# Designing an antibody Fv against Cas2

A lone phenylalanine lies near the end of an aspartate-rich helix in bacterial Cas2, a CRISPR-associated endoribonuclease. Together with part of a second helix and nearby proline-containing loops, this helix forms the site for our antibody Fv.

Target sequence: MWMLVMFDLPVDTDENRKAANDFRHDLLDFGFERCQYSVYLRFCEGREQADTWTRRVQAVLPPGGKVYCLYFTDKQYEGIVRFERRQRRKKVKNPDQYQLF

Starting Fv: VH: EVQLQESGPSLVKPSQTLSLTCSVTGDSILSNIWSWIRKFPGNKLEYMGYITLPGRTYYHPSLKSRISITRDTSKNQYYLQLNSVTTEDTATYYCASLRLGVWGAGTTVTVSS VL: DIVLTQSPATLSVTPGDSVSLSCRASQSVDSNLHWYQQKSHESPRLLIKYAKELESGIPSRFSGSGSGTDFTLSINSVETEDFGMYFCQQNKNVFITFGGGTKLEIK

Co-folded model of the target and the binder:
């Protein structure tokens, strides 16, 4: 299962910019990877782990703006079509080894 | 059900440090964002600042040189420290989670000689 | 900071009257405006979130409207338990601000 966090946060003051940047760093510290500007993606082993990370994201939200959390199956993730500079890119791949503890 | 309760002194002398405790029950302090808000005698509410899961703090600029918000996860508590108080800091202090819409009962602090 | 101006400062009414309380923002807050009730010796109680969403457990005689800069809290047929202070609050920005309040009192 994959979790996507996308957001639109105010950056019109120094304090808003700091809060937005801190949120990005917190997502990276949580093991999210930046997919695009203000779009972050993380693999979750199942629904319980996805719910855990949703609560952790809630505990670092800035007061302003909008934050959406979206959830995909592994099949939906593999089905993502990517274009870069009008060219279709190779399919994304689910993790093989990241689950080993 | 999440509940918040403030505790601390009701009287503080000018130039001293005001220290307040918020005790949280019904949820982990790591599962939310926690705020301090004060209400002045004229019913004016001022948002003082908040603390997040990793312990990041955000303070109102007018207070930034004097305020500190900290926490103790083992006690499920978070704290307000306001340095160098004056009589203008006399207010009712609330701990709150605005996302949950939950406030403590408030504690009145008088700054007086 | 975004300044929230509430009017009137005091509103004296008889139980059963219908009333409207105004909150005006110094700049657009979109729908990021919330309404609280605070009775004497009590903590603030959330009534309305996001301008018009009634909080769970709040009586349906309360309603909210508006967007941008102009917002209204309406109480249809005021009950004796409704007397107290009413505050608006915005969270569009990191620095949350509150209105000065409207006191609803018995005539």

Every structure and binding outcome here comes from computation, and none has been checked by experiment. Residues are numbered sequentially along each chain, with no antibody numbering scheme.

At the start, heavy I33, L53 and P54 gather around target A59 and V60, while heavy R56 and Y58 face the acidic helix. Light V94 and F95 meet target N16 and E15, respectively, and heavy Y50 and light I96 rest on target P63. Each mutant is built on the incumbent, the best design so far, and compared with it.

## 1. Heavy P54M

With heavy P54M, predicted binding comes out stronger than for the starting design. This CDR-H2 proline packs only against target V60, whereas methionine also reaches target D26 and F30. A long, flexible, nonpolar side chain plausibly covers more of the hydrophobic patch between the helices. Light N93 and V94 also adjust their contacts. The mutant becomes the incumbent.

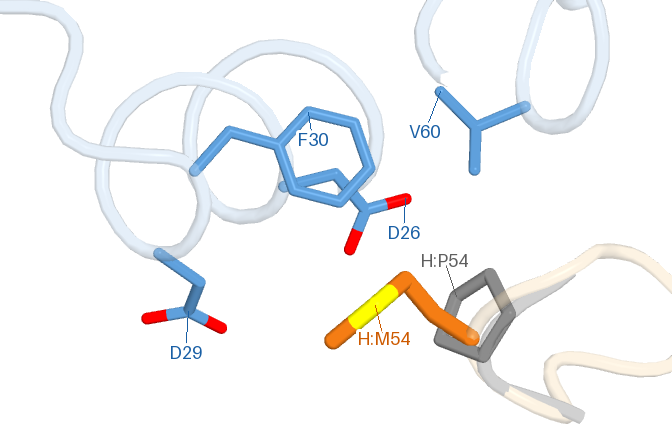
Heavy P54M near target D26, D29, F30 and V60, with the old side chain gray, the new one orange and the target blue. Dashes in these pictures mark polar contacts in a single prediction; some don't hold up in repeat predictions, and the text doesn't count them.

## 2. Light N91T

The CDR-L3 swap light N91T strengthens modelled binding, and is carried forward. Threonine keeps the backbone-to-backbone hydrogen bond with target G64 but gives up asparagine's packing on target P63. Light N93 and V94 lose some packing too, so the contacts do not explain the gain. Perhaps a β-branched residue supports the loop's shape better.

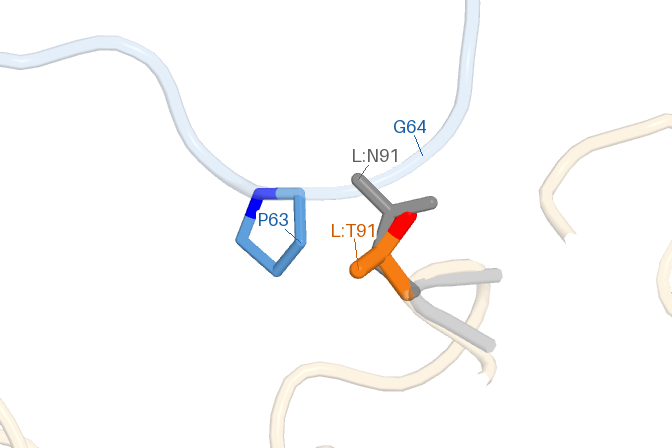
Light N91T beside target P63 and G64.

## 3. Heavy S31I/Y58N

In the heavy S31I/Y58N mutant, the predicted hold on the target is weaker, so the incumbent stays. In CDR-H2, Y58 packs on target A19 and hydrogen-bonds to target D22, while asparagine bonds to the backbone of target E15 instead. Heavy position 31, in CDR-H1, only grazes the target with either residue. Other contacts come and go. Losing the broad aromatic ring may be the cost, but neither swap is isolated.

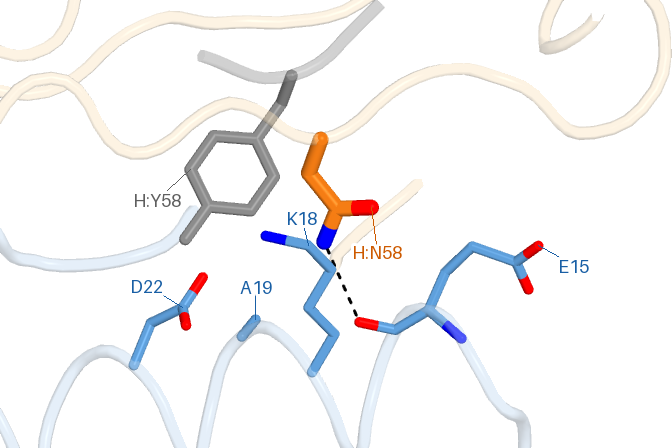
Heavy Y58N with target E15, K18, A19 and D22.

## 4. Heavy L53E/heavy R56L/light T91V

Predicted binding after heavy L53E/heavy R56L/light T91V deteriorates sharply, and the mutant is set aside. No reliable pose emerges. In the incumbent's CDR-H2, L53 packs on target F30, R56, A59 and V60, and heavy R56 forms salt bridges with target D22 and D26. Light T91 bonds to target G64. Putting a carboxylate on a largely nonpolar patch and removing a cation from an acidic one could each hurt.

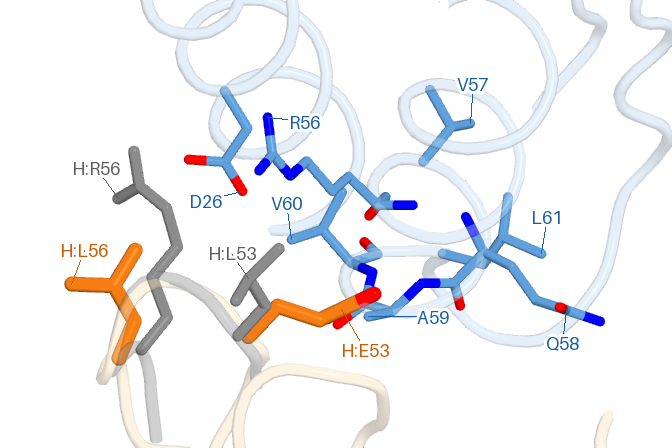
Heavy L53E/R56L laid onto the earlier pose, near target D26, A59 and V60.

## 5. Heavy R56G

All told, the heavy R56G mutant is predicted to bind far more weakly, and is dropped. Glycine makes no lasting contact where arginine packed against and charge-paired with target D22 and D26. New packing by light N93 and V94 does not compensate. This single swap suggests that arginine's reach and positive charge matter, since they let it span aspartates on successive helical turns.

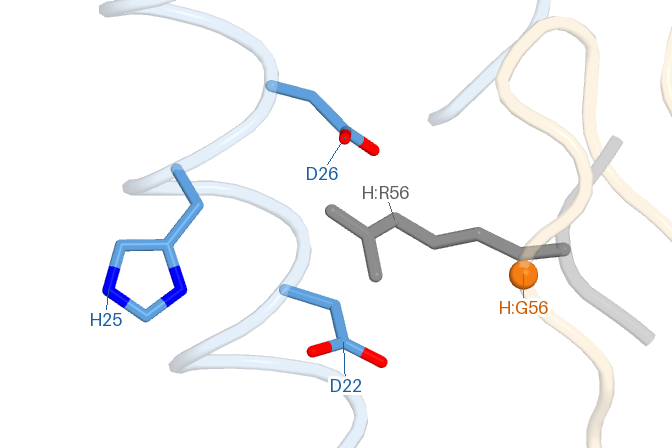
Heavy R56G opposite target D22, H25 and D26.

## 6. Heavy N32S/R99T

With heavy N32S/R99T, computed binding is about equal to that of the incumbent, which stays. In CDR-H1, serine brushes target A59 just as asparagine does. In CDR-H3, R99 packs on target Q58, and the shorter threonine hardly reaches it. This arginine makes no salt bridge to the target, which may be why it can be spared here.

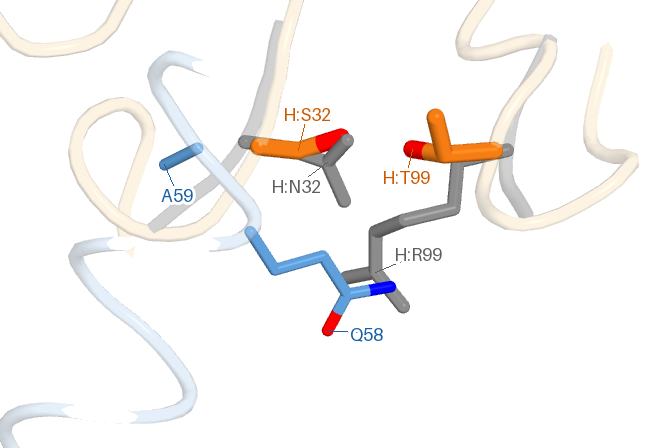
Heavy N32S/R99T near target Q58 and A59.

## 7. Heavy L53I/heavy R56I/light F95L

The combination heavy L53I/heavy R56I/light F95L greatly weakens predicted binding and is not kept. The complex cannot be placed with confidence. Heavy L53I is a conservative change at the hydrophobic patch, and light F95L shrinks the CDR-L3 residue resting on target E15. Heavy R56I is the likeliest cause, because isoleucine cannot pair with aspartates.

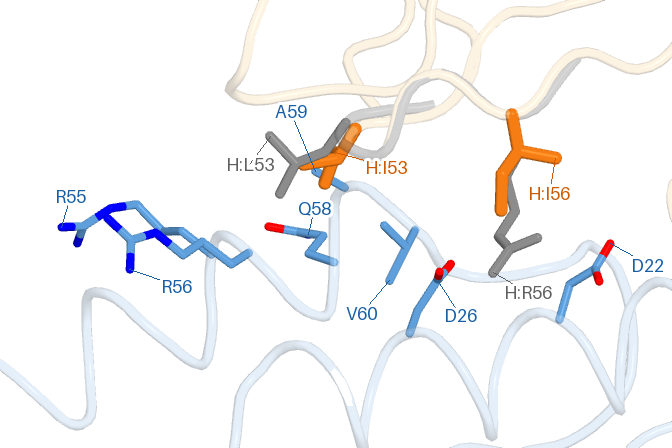
Heavy L53I/R56I laid onto the earlier pose, near target D22, D26, A59 and V60.

## 8. Heavy R56L/light F95P

In the heavy R56L/light F95P mutant, the modelled hold on the target is far weaker, and the incumbent stands. There is no dependable pose to inspect. Leucine removes the charge facing target D22 and D26, while proline replaces the ring on target E15 and constrains the CDR-L3 backbone. Their effects cannot be separated here.

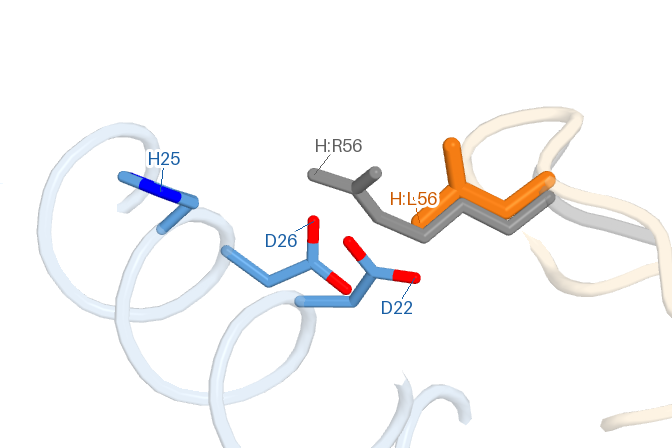
Heavy R56L laid onto the earlier pose, facing target D22, H25 and D26.

## 9. Heavy Y50M/light N93Q/light F95K

Predicted binding after heavy Y50M/light N93Q/light F95K falls steeply, and the swaps are discarded. Heavy M50 in CDR-H2 packs on target P63, and light Q93 in CDR-L3 on target N16, both closer contacts than before. Light K95 loses phenylalanine's packing on target E15 and forms no steady salt bridge, despite the opposite charges. These modest changes do not account for so large a drop.

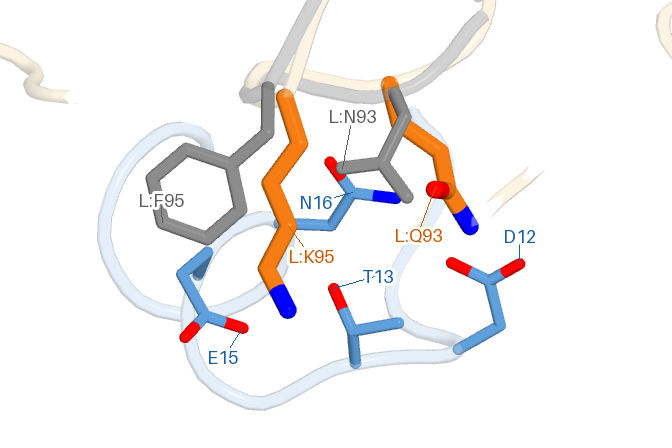
Light N93Q/F95K near target D12, T13, E15 and N16.

## 10. Heavy N32S

Taken alone, heavy N32S is predicted to bind no differently, so the incumbent remains. Both small polar residues merely skim target A59. Read alongside mutant 6, this suggests that neither swap there was masking a large effect of the other.

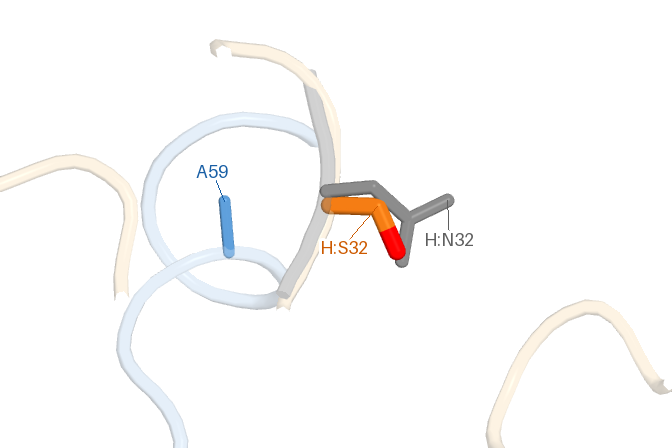
Heavy N32S beside target A59.

## 11. Light E53K

With light E53K, predicted binding comes out level with the incumbent, and the swap is not adopted. Neither residue at this CDR-L2 position holds a contact with the target, although light V94 regains packing on target E15. Added positive charge seems to do little without an acidic partner in reach.

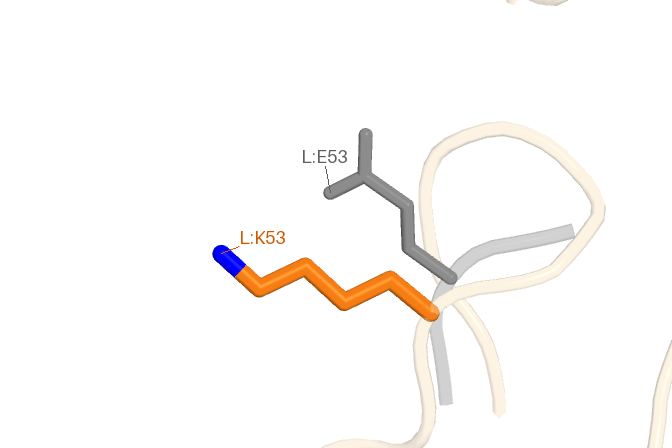
Light E53K, with no target residue close enough to be drawn.

## 12. Heavy N32S/heavy L53P/light K92R

The set heavy N32S/heavy L53P/light K92R strengthens predicted binding and gives a new incumbent. In CDR-L3, K92 only grazes the target's loops, whereas arginine packs on target P10 and forms a salt bridge with target D12. Heavy P53 keeps packing on target A59 and V60, but loses target F30 and R56 and the backbone bond to target A59. Heavy S32 remains peripheral.

Elsewhere, heavy T57 and Y58 engage target K18 and light I96 packs on target P63, while heavy I33 and T52 lose packing. The new salt bridge is an attractive explanation, though proline may also help by stiffening CDR-H2.

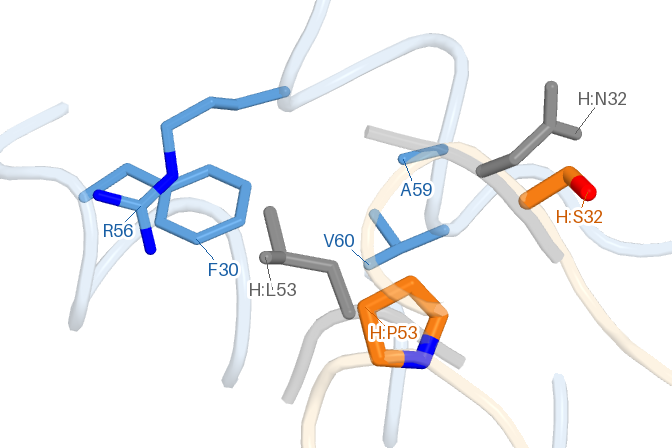
Heavy N32S/L53P near target F30, R56, A59 and V60.

## 13. Heavy R56Y/light V94N

In the heavy R56Y/light V94N mutant, the expected hold on the target is much weaker, and the incumbent is retained. No convincing pose is found. Tyrosine is long and can donate a hydrogen bond, but offers target D22 and D26 no charge. The CDR-L3 swap may add to the loss, since light V94 packs on target E15 and bonds through its backbone to target N16.

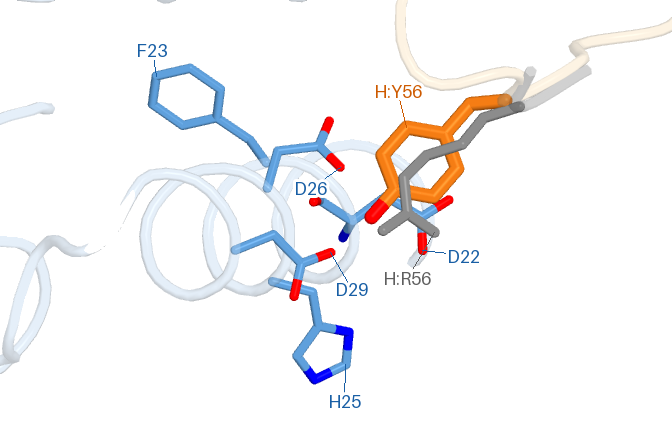
Heavy R56Y laid onto the earlier pose, near target D22, H25, D26 and D29.

## 14. Heavy R56L

Modelled binding after heavy R56L deteriorates severely, and the swap is rejected. Replacing the partner of target D22 and D26 with leucine is enough to leave the pose uncertain. Nonpolar bulk apparently cannot stand in for the salt bridges. This swap could by itself explain mutants 4 and 8, so they say little about their other swaps.

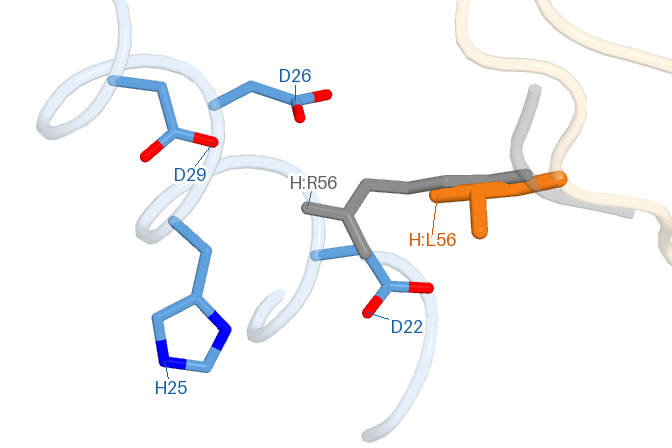
Heavy R56L opposite target D22, H25, D26 and D29.

## 15. Heavy R56L/L98I

Overall, the heavy R56L/L98I mutant is predicted to bind far more weakly, and is not pursued. Again the pose is unresolved. Heavy L98, in CDR-H3, has only glancing contact with target P63 in the incumbent, and exchanging it for its isomer does not make up for the missing arginine.

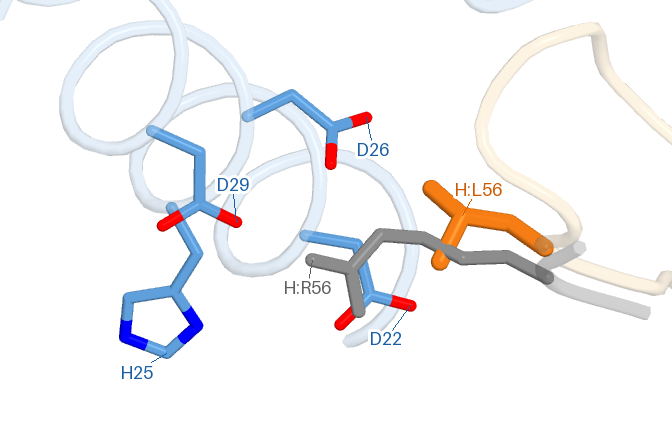
Heavy R56L laid onto the earlier pose, beside target D22, H25, D26 and D29.

## 16. Heavy R99T/light T91N/light R92K

With heavy R99T/light T91N/light R92K, predicted binding comes out far weaker than for the incumbent, which stays. The light swaps restore the starting residues: N91 keeps the backbone bond to target G64, but K92 loses the salt bridge to target D12. Heavy T99 leaves target Q58. Heavy Y50 and light I96 stop packing on target P63, and light N93 loses its hydrogen bond to target N16. Since heavy R99T was tolerated earlier, the light reversions are the likelier cause.

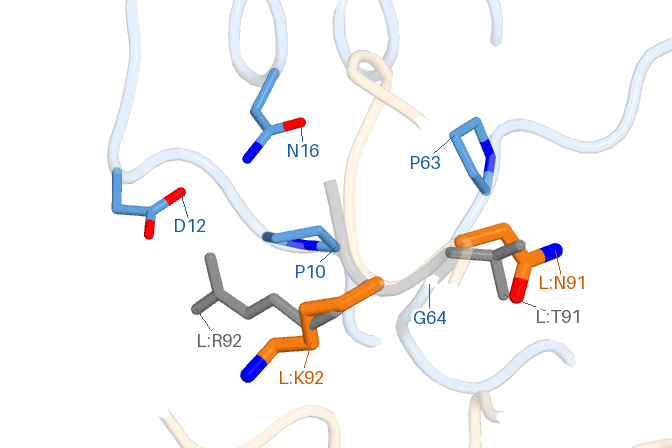
Light T91N/R92K near target P10, D12, N16, P63 and G64.

## 17. Heavy L30I/light F95M

The pair heavy L30I/light F95M leaves predicted binding essentially as it is, and the incumbent is unchanged. In CDR-H1, isoleucine gives up leucine's marginal contact with target A59. Light M95 packs on target E15 as phenylalanine does, suggesting that an aromatic ring is unnecessary there.

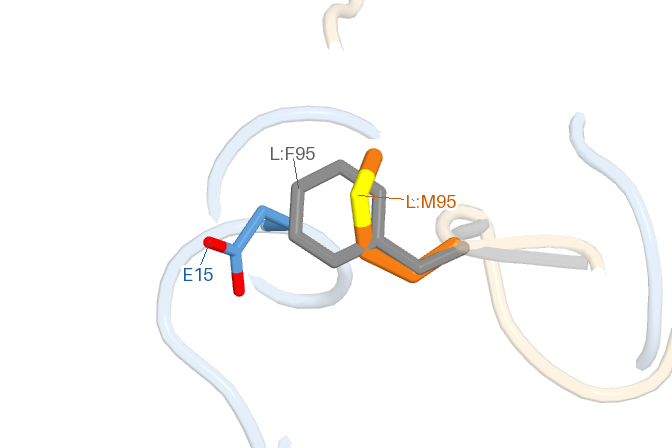
Light F95M beside target E15.

## 18. Heavy S31I/light F95S

In the heavy S31I/light F95S mutant, the predicted hold on the target is stronger, and both swaps are kept. Heavy I31 still only brushes target A59, and light S95 loses contact with target E15. Heavy Y58 now packs on that glutamate, leaving target K18, A19 and D22. Heavy R56 gains a salt bridge with target D29, and heavy I33 a backbone bond with target A59. The benefit seems indirect, perhaps because serine makes room for the tyrosine, but neither swap is tested alone.

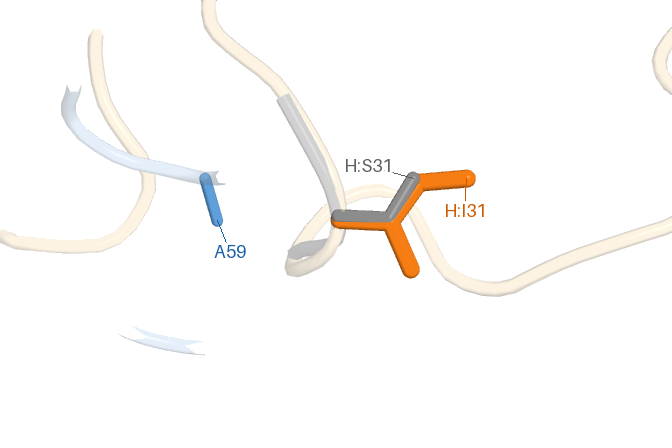
Heavy S31I beside target A59.

## The resulting design

Mutant 18 is the best overall, with a confidently modelled interface and far better predicted binding than the start. It carries heavy S31I/N32S/L53P/P54M and light N91T/K92R/F95S.

Final Fv: VH: EVQLQESGPSLVKPSQTLSLTCSVTGDSILISIWSWIRKFPGNKLEYMGYITPMGRTYYHPSLKSRISITRDTSKNQYYLQLNSVTTEDTATYYCASLRLGVWGAGTTVTVSS VL: DIVLTQSPATLSVTPGDSVSLSCRASQSVDSNLHWYQQKSHESPRLLIKYAKELESGIPSRFSGSGSGTDFTLSINSVETEDFGMYFCQQTRNVSITFGGGTKLEIK

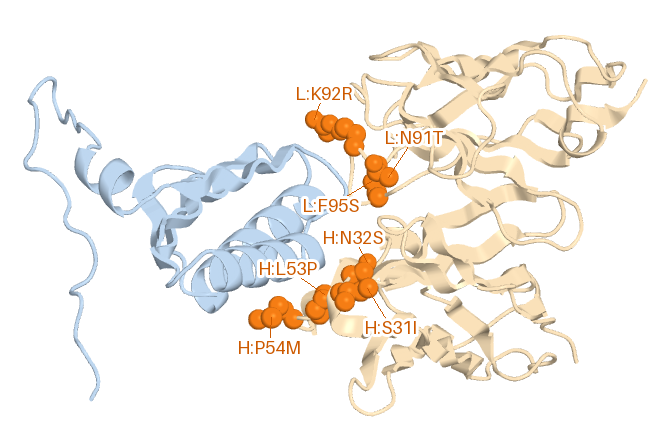
The whole final complex, with the target pale blue, the binder pale orange and side chains that differ from the start as orange spheres.

## What this target wants

Above all, the predictions favor arginine at heavy 56, facing target D22, D26 and D29. Every mutant lacking it fares far worse, although no other cation is tried there. They also favor arginine at light 92, reaching target D12, though that evidence comes from combined swaps.

For the nonpolar patch at target F30, A59 and V60, they favor methionine at heavy 54, with proline accommodated at heavy 53. Threonine is preferred to asparagine at light 91, beside target P63 and G64. The final model also retains heavy Y50 and light I96 on target P63, heavy Y58 on target E15, and light N93 and V94 at target N16. Heavy 32 and light 53 appear tolerant, and light 95 needs no large side chain.

Avoid uncharged residues at heavy 56, and be cautious about combinations that replace heavy Y50, heavy Y58 or light R92. Do not expect positive charge to improve predicted binding unless it can pair with a target carboxylate.